# Editing a minibinder against a Weissella oryzae phage protein

The chemical problem at this site was to cover a mixed surface. The target, a putative conserved bacteriophage protein from Weissella oryzae, presented nonpolar V26, L86 and L91 alongside polar T84 and N85 and charged R23 and D28, mostly on strands and loops. A binder had to bury the greasy side chains without stranding the polar ones.

Target sequence: METIHTLTIPFSSYNGILEARQRALVLDNQHFSVGDVLILNPFDSVLDCYMNYDATDHTFHPGSKDKVLLASGIIVEVTNITATNLEETKLISIVPIKHFLRRHAILAQAENERTKELVH

Starting binder, 69 residues: MSRVAPLIPKEEFERRGFPEPGEPLPASDDERAFADEVELDGQEYVVFYVVDEEGRFRPLSEEELEELL

A model of the two together, with the target as the first chain:
């Protein structure tokens, strides 16, 4: 079992991570551990919407939160956690998880955990 | 002794003429340094990393960063 966090991040950061121009996130008010898995979902603050990947035209379109988890999520592993010069802020170093079977297992676990949380 | 990753506002980074984010900084030994963009609360920052021979990233300290400037 993995420890999985599903996060919403700015679309600019999402693109940076996807294109390997960015290797970390700056997050506050969160508790993570090295080895944790993050599923990162893109949100565009100008358009005020989630951005869903469309494989047919290879572009991103405004979409709903429900669909973004399956369409657009980047799966990464936390490799380092460092304090910053900003109070209560951590620099979270990440590396993409590329192994297909591991990615599939992570998505299945995340969906199962999400279903459990919806039950009152 | 605290290990703190200095976050530099992107506008300050650009004004000071540092290398583009994602490009290697001038290396001084076996370590390579990088500058990455990160965002917090709609504000863009640059953070500096080094990568060791084992491929592990660690942020540059403020003292190390001052030596690169």
């Amino acid at each position: 079992m993995e420890t999985i966090h599903t996060l919403t991040i700015p679309f600019s950061s999402y693109n940076g991570i996807l294109e390997a121009r960015q290797r970390a996130l700056v997050l506050d008010n969160q508790h993570f551990s090295v080895g944790d898995v993050l599923i990162l979902n893109p949100f565009d603050s100008v358009l005020d919407c989630y951005m869903n990947y469309d494989a047919t035209d290879h572009t991103f379109h405004p979409g709903s939160k429900d669909k973004v988890l399956l369409a657009s999520g980047i799966i990464v592993e936390v490799t380092n956690i460092t304090a910053t010069n900003l109070e209560e802020t951590k620099l979270i170093s990440i590396v993409p998880i590329k192994h297909f079977l591991r990615r599939h297992a992570i998505l299945a676990q995340a969906e199962n955990e999400r279903t459990k949380e919806l039950v009152h | 002794m605290s290990r703190v990753a200095p976050l530099i506002p992107k506008e300050e980074f650009e004004r000071r003429g540092f290398p583009e984010p994602g490009e290697p900084l001038p290396a001084s030994d076996d370590e390579r340094a990088f500058a990455d963009e990160v965002e917090l609360d709609g504000q863009e920052y640059v953070v500096f990393y080094v990568v060791d021979e084992e491929g592990r990233f660690r942020p540059l300290s403020e003292e190390e960063l001052e030596e690169l400037l």

All complexes here were computer models, so the structures and binding outcomes were predictions rather than measurements. Each variant was compared with the baseline, the best design up to that point, which was the starting binder at first.

## L to Y at position 7, V to I at position 38

With Y7 and I38 in the binder, the complex was predicted to be much less stable. Binder loop residue L7 had rested against target V26, T84 and L86, its backbone hydrogen-bonded to N85, while binder V38 met target V26 from the first strand. The variant could not be placed reliably, so crowding by the larger side chains was only a guess. Neither edit was kept.

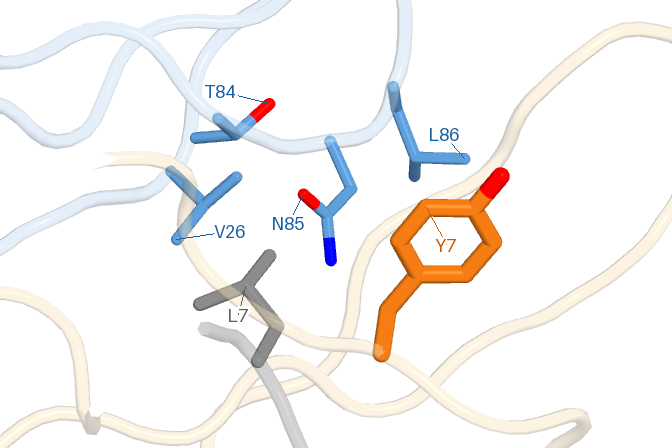
L to Y at position 7 near target V26, T84, N85 and L86, with the old side chain gray, the new one orange and target residues blue. Dashes in these pictures mark polar contacts in a single prediction; the description keeps to bonds found in a majority of the models.

## R to M at position 3, P to Q at position 59

Putting M3 and Q59 into the binder lowered predicted affinity. Binder R3 had only grazed target T82 and A83, whereas P59, in the third strand, lay against target T82 and L91. The variant's placement was uncertain, leaving the loss unexplained, and the baseline stood.

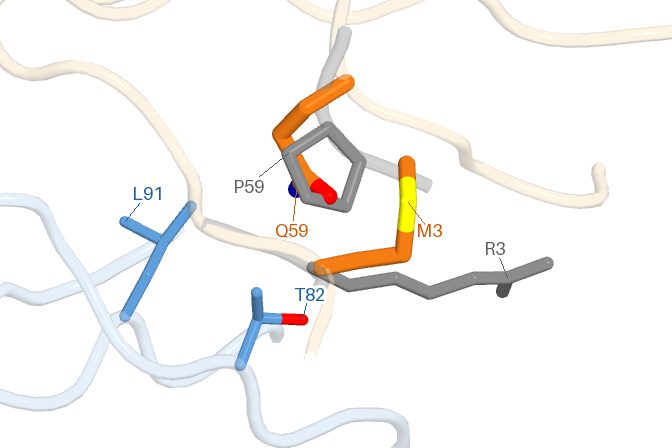
P to Q at position 59 and R to M at position 3, with target T82 and L91.

## L to Y at position 7, E to S at position 37

Making Y7 with S37 sent predicted binding sharply down. Binder E37 had merely brushed target Q22. No dependable complex emerged, but tyrosine's presence in both large losses suggested a poor fit at position 7. Both edits were dropped.

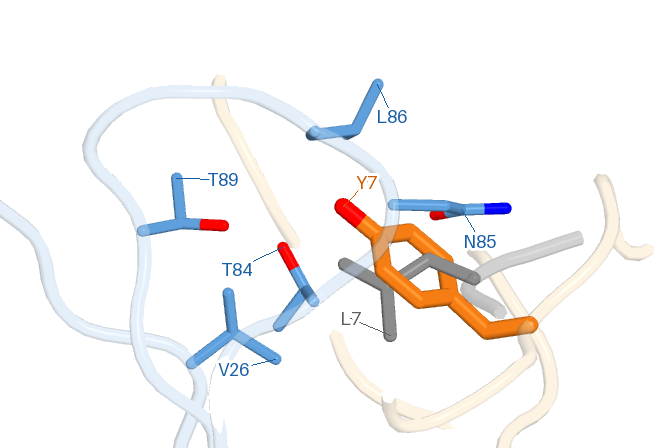
L to Y at position 7, with target V26, T84, N85, L86 and T89.

## L to F at position 7, F to K at position 34

The computed effect of F7 with K34 was strongly unfavorable, and the pair was rejected. Phenylalanine offered a ring without tyrosine's hydroxyl, while lysine put positive charge at a first-strand position that had skimmed target R23. Bulk or repulsion might have mattered, but the model was too uncertain to tell.

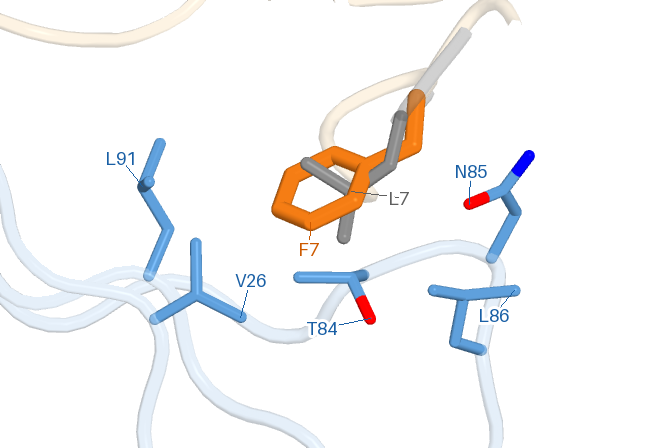
L to F at position 7, with target V26, T84, N85, L86 and L91.

## L to V at position 7, F to W at position 34

With V7 and W34, the modeled complex formed less readily. Valine might have been too short to span target V26, T84 and L86 as leucine had, though the larger ring at binder position 34 confounded that reading. No trustworthy arrangement was found, and the baseline remained.

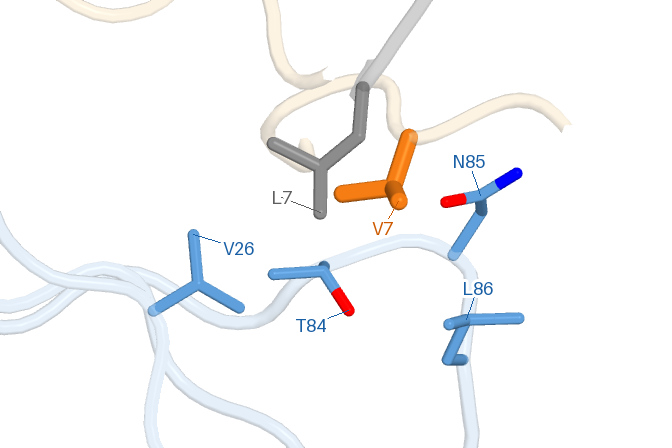
L to V at position 7, with target V26, T84, N85 and L86.

## F to I at position 34, F to H at position 57

The I34, H57 variant was expected to bind much more weakly than the baseline and was discarded. Both binder phenylalanines had met target R23, F34 lightly and third-strand F57 more fully. Phenyl rings can lie favorably against arginine, so losing them plausibly hurt, although the new contacts could not be established.

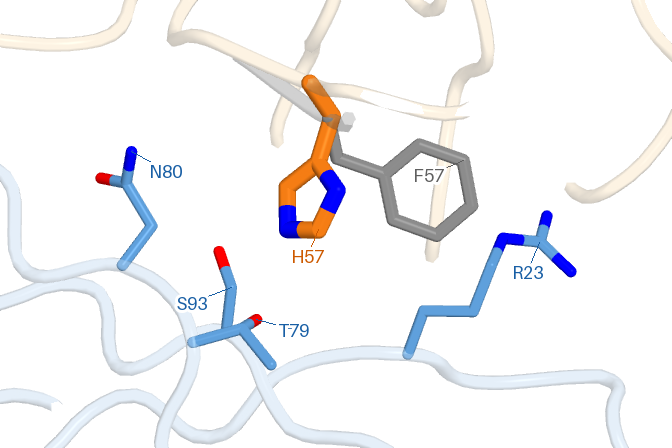
F to H at position 57, with the variant laid onto the earlier design's pose, and target R23, T79, N80 and S93.

## L to F at position 7, P to T at position 59

Given F7 and T59, the complex was predicted to be far less stable. The edits altered the binder's contacts with both target L86 and L91, and no reliable placement resulted. Every aromatic trial at position 7 so far had fared badly, pointing toward that edit. Neither was retained.

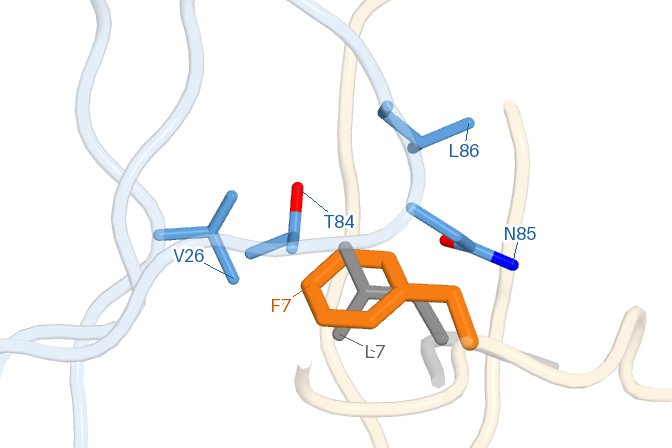
L to F at position 7, with target V26, T84, N85 and L86.

## Y to I at position 49, P to K at position 59

When I49 and K59 were introduced, predicted affinity held about level. Second-strand Y49 had covered target A24 and L91, but isoleucine only grazed R23 and A24. Binder K59 kept target T82 and lost L91. New contacts from binder V4 to target A83 and binder F57 to target S93 may have compensated. Neither original residue appeared indispensable, but the baseline stayed.

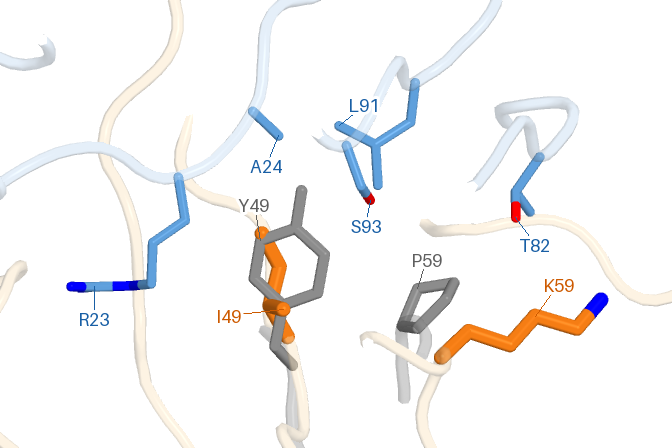
Y to I at position 49 and P to K at position 59, with target R23, A24, T82, L91 and S93.

## V to N at position 4, P to F at position 59

Making N4 with F59 reduced predicted binding. Binder V4 had leaned on target T84 and N85 from the N-terminal loop. With no credible complex, the polar swap there could not be separated from the added bulk at position 59. Both were set aside.

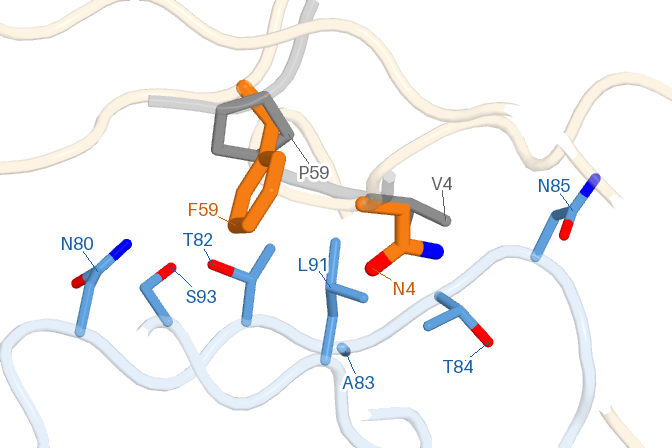
V to N at position 4 and P to F at position 59, with target residues including T82, T84, N85 and L91.

## P to H at position 6, L to H at position 40

The computed effect of H6 with H40 was favorable. Binder P6 had skimmed target N85, and histidine hydrogen-bonded to it. In the first strand, binder H40 kept leucine's contact with target V26, reached T89 and hydrogen-bonded to D28. Binder A5 also gained target T84. A ring with polar nitrogens seemed suited to this border between greasy and polar surface. Both edits entered the baseline.

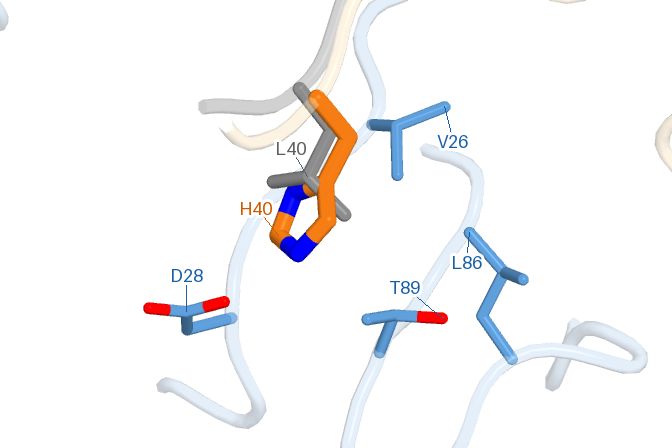
L to H at position 40, with target V26, D28, L86 and T89.

## G to Y at position 22, E to Q at position 39

With Y22 and Q39, the modeled complex formed about as readily. Binder G22 had brushed target R21 and R23 from a loop, and tyrosine found no lasting partner. Binder Q39 lost glutamate's contact with target P10 but preserved the hydrogen bond to S12, suggesting that the charge was dispensable. The baseline was unchanged.

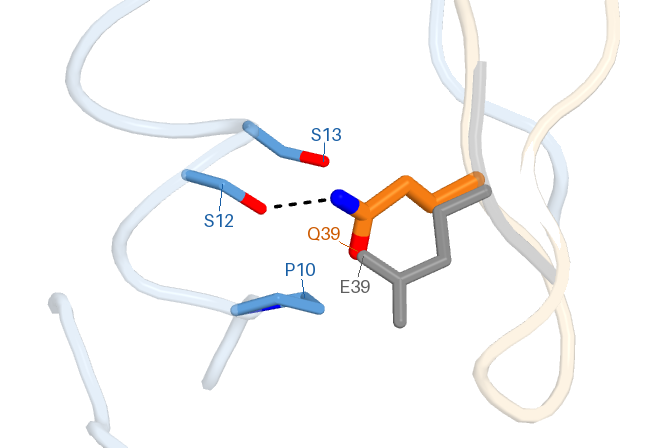
E to Q at position 39, with target P10, S12 and S13.

## A to I at position 5, L to H at position 7

The I5, H7 variant was expected to bind far more weakly and was rejected. Binder A5 had formed backbone hydrogen bonds with target A83 and N85 while nestling against T84 and L91. A larger side chain there, or a polar ring replacing L7, could have disturbed this pairing, though the variant's position was unresolved.

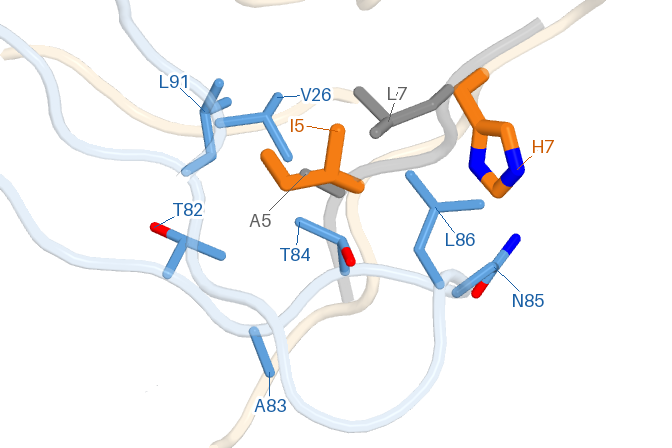
A to I at position 5 and L to H at position 7, with target residues including V26, A83, T84, N85 and L91.

## V to E at position 4, R to N at position 56

With E4 and N56, predicted stability was about the same. Binder E4 lay against target T84 and N85 as valine had, so that contact apparently did not demand a nonpolar residue. Binder N56 gave up only arginine's faint touch on target T79. Neither edit was carried forward.

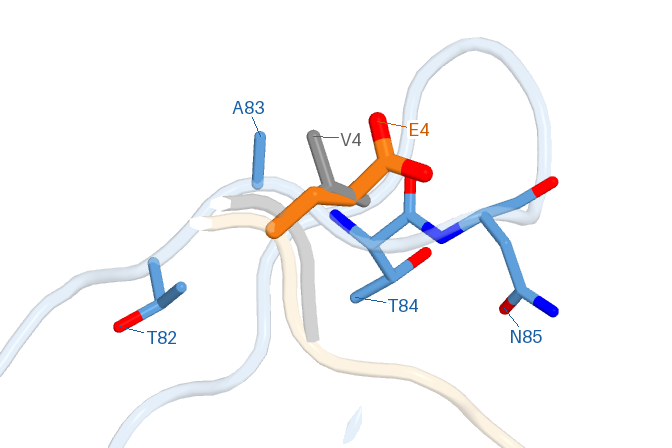
V to E at position 4, with target T82, A83, T84 and N85.

## Y to G at position 49, S to T at position 61

Putting G49 and T61 into the binder raised predicted affinity greatly. In this baseline, binder Y49 lay against target R23. Glycine made no persistent contact, nor did loop position 61 before or after. However, binder R56 settled against target T79, and the backbone of binder F57 hydrogen-bonded to target S93. Removing the ring may have let the third strand approach, although the edits were not tested separately. Both joined the baseline.

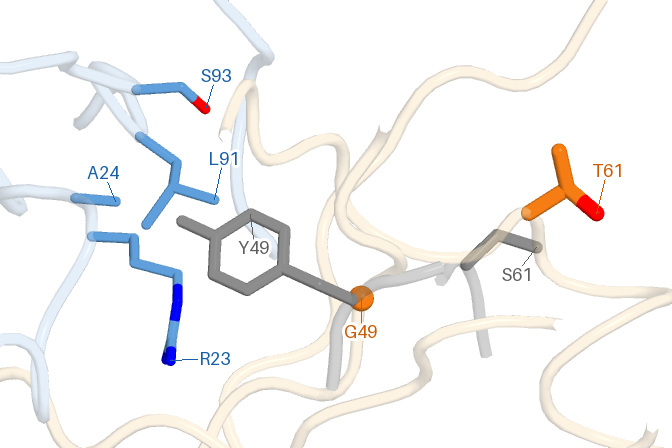
Y to G at position 49 and S to T at position 61, with target R23, A24, L91 and S93.

## F to Y at position 13, L to V at position 65

Making Y13 with V65 increased predicted binding. Neither helical position held a sustained target contact before or after. Binder F57 gained target A24 and L91, while binder L7 lost target V26. The benefit was presumably indirect, and the contacts did not show how it arose. This variant became the baseline.

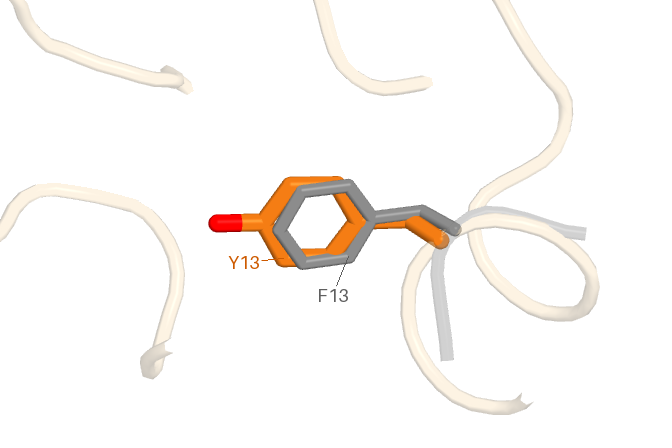
F to Y at position 13, with no target residue close enough to be drawn.

## D to W at position 36, E to Y at position 39

The computed effect of W36 with Y39 was strongly unfavorable. First-strand D36 had touched target Q22 and held R23 through a salt bridge and a hydrogen bond to its backbone. Tryptophan lay against target R21 and R23 with neither bond. Binder Y39 met target S12, S13 and Q22 but lost the S12 hydrogen bond. Binder F34 and F57 also lost target R23 and A24, respectively. New bonds from binder E37 to target R21 evidently could not compensate, and the baseline stood.

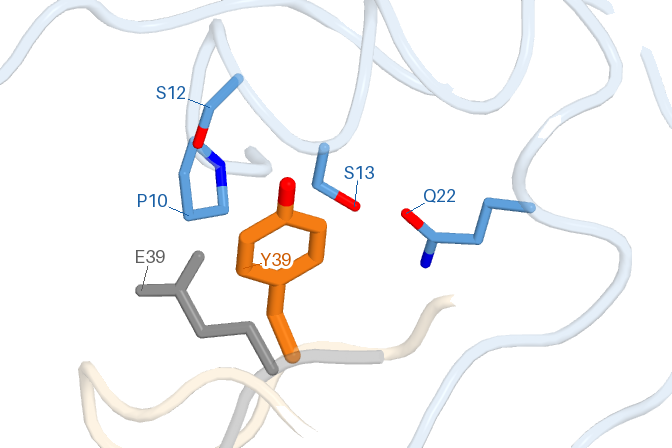
E to Y at position 39, with target P10, S12, S13 and Q22.

## A to D at position 5, L to I at position 7

With D5 and I7, the modeled complex formed much less readily. Binder D5 kept none of alanine's contacts, including the backbone bonds to target A83 and N85. Binder I7 only skimmed target V26, N85 and L86, and binder F57 lost target L91. Charge near L91 or altered branching at position 7 may have loosened the loop. Both edits were dropped.

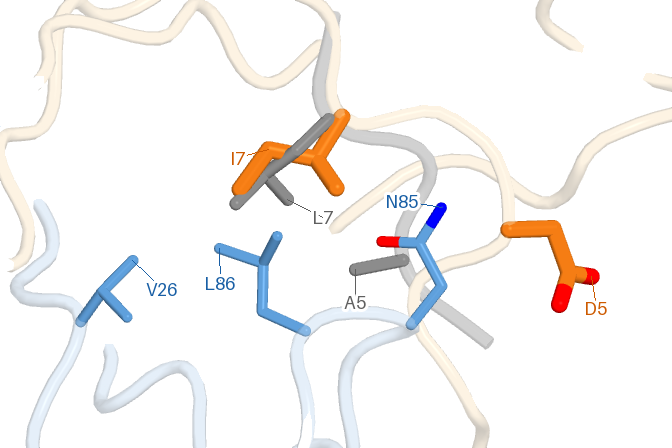
A to D at position 5 and L to I at position 7, with the old binder laid onto the new pose, and target V26, N85 and L86.

## G to D at position 55, F to I at position 57

The D55, I57 variant was expected to bind much more weakly. Binder G55 had grazed target V95, and aspartate found no stable partner. Binder I57 touched target R23 and S93 but lost A24, L91 and the backbone bond to S93, while binder R56 left target T79. Isoleucine apparently could not replace the broad ring, though D55 may have contributed. Neither was kept.

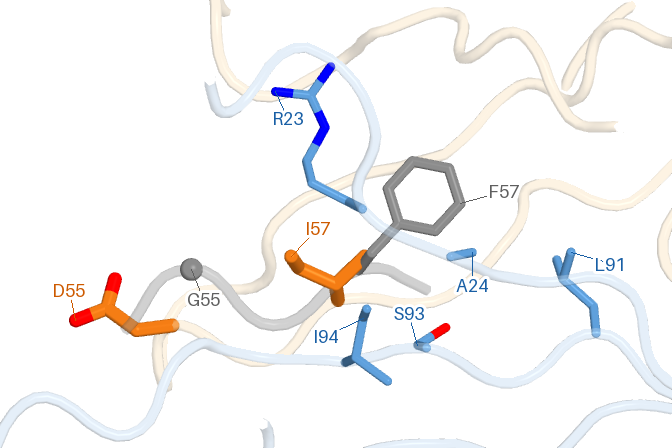
F to I at position 57 and G to D at position 55, with target R23, A24, L91, S93 and I94.

## H to R at position 6, H to L at position 40

Given R6 and L40, the complex was predicted to be less stable. Binder H6 by now only brushed target N85, as did arginine. Binder H40 had reached target V26, L86 and T89, whereas leucine met V26 alone. Binder L7 regained target V26, but binder F57 lost target A24. The reduced coverage at position 40 was the likelier cause, and the baseline remained.

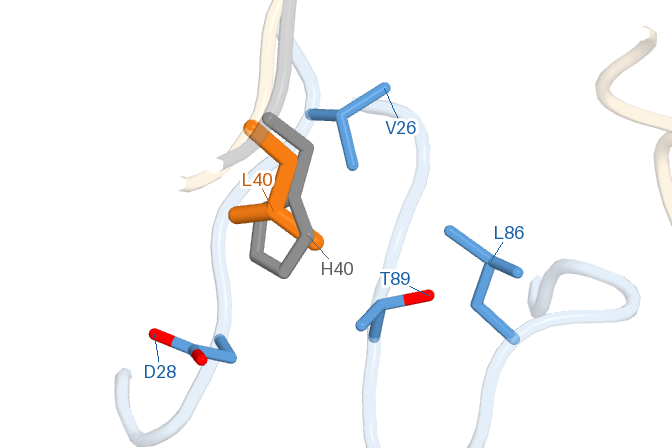
H to L at position 40, with target V26, D28, L86 and T89.

## The resulting design and the target's preferences

The best design carried H6, Y13, H40, G49, T61 and V65. Its interface was modeled with confidence, and its predicted binding far exceeded the starting binder's.

Final binder: MSRVAHLIPKEEYERRGFPEPGEPLPASDDERAFADEVEHDGQEYVVFGVVDEEGRFRPLTEEEVEELL

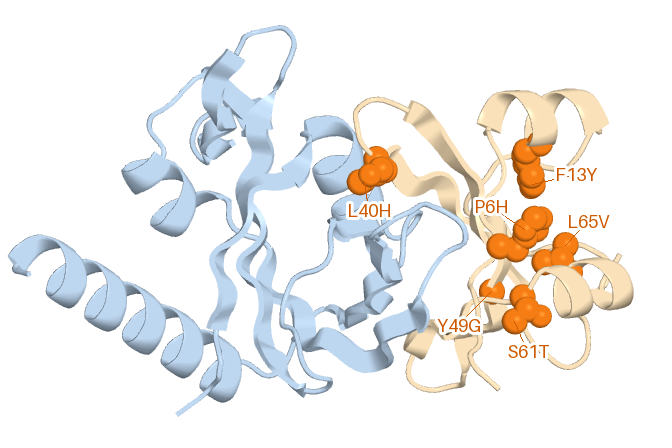
The whole final complex, with the target pale blue, the binder pale orange and side chains that differ from the start as orange spheres.

Because edits came in pairs, the preferences of single positions remained inferences. The predictions favored a binder loop whose backbone bonded to target A83 and N85, with a small residue at position 5 and leucine at position 7. Every variant replacing that leucine lost ground, whether with an aromatic, polar or β-branched residue.

Along the binder strands, they favored aspartate at 36 for target R23, a hydrogen-bonding side chain at 39 for target S12, and histidine at 40 for target V26, L86 and T89. Phenylalanine at 57 spanned target R23, A24 and L91 and was accompanied by glycine at 49, which perhaps gave it room. Binder V38, Y45 and V47 covered target V26, L86 and L91, respectively, and F34 lay against target R23.

Binder positions 4 and 59 each tolerated a charged residue in one pairing. The changes to avoid were bulk or charge at position 5, any tested substitute for L7 or F57, and large aromatics in place of the polar anchors at 36 and 39.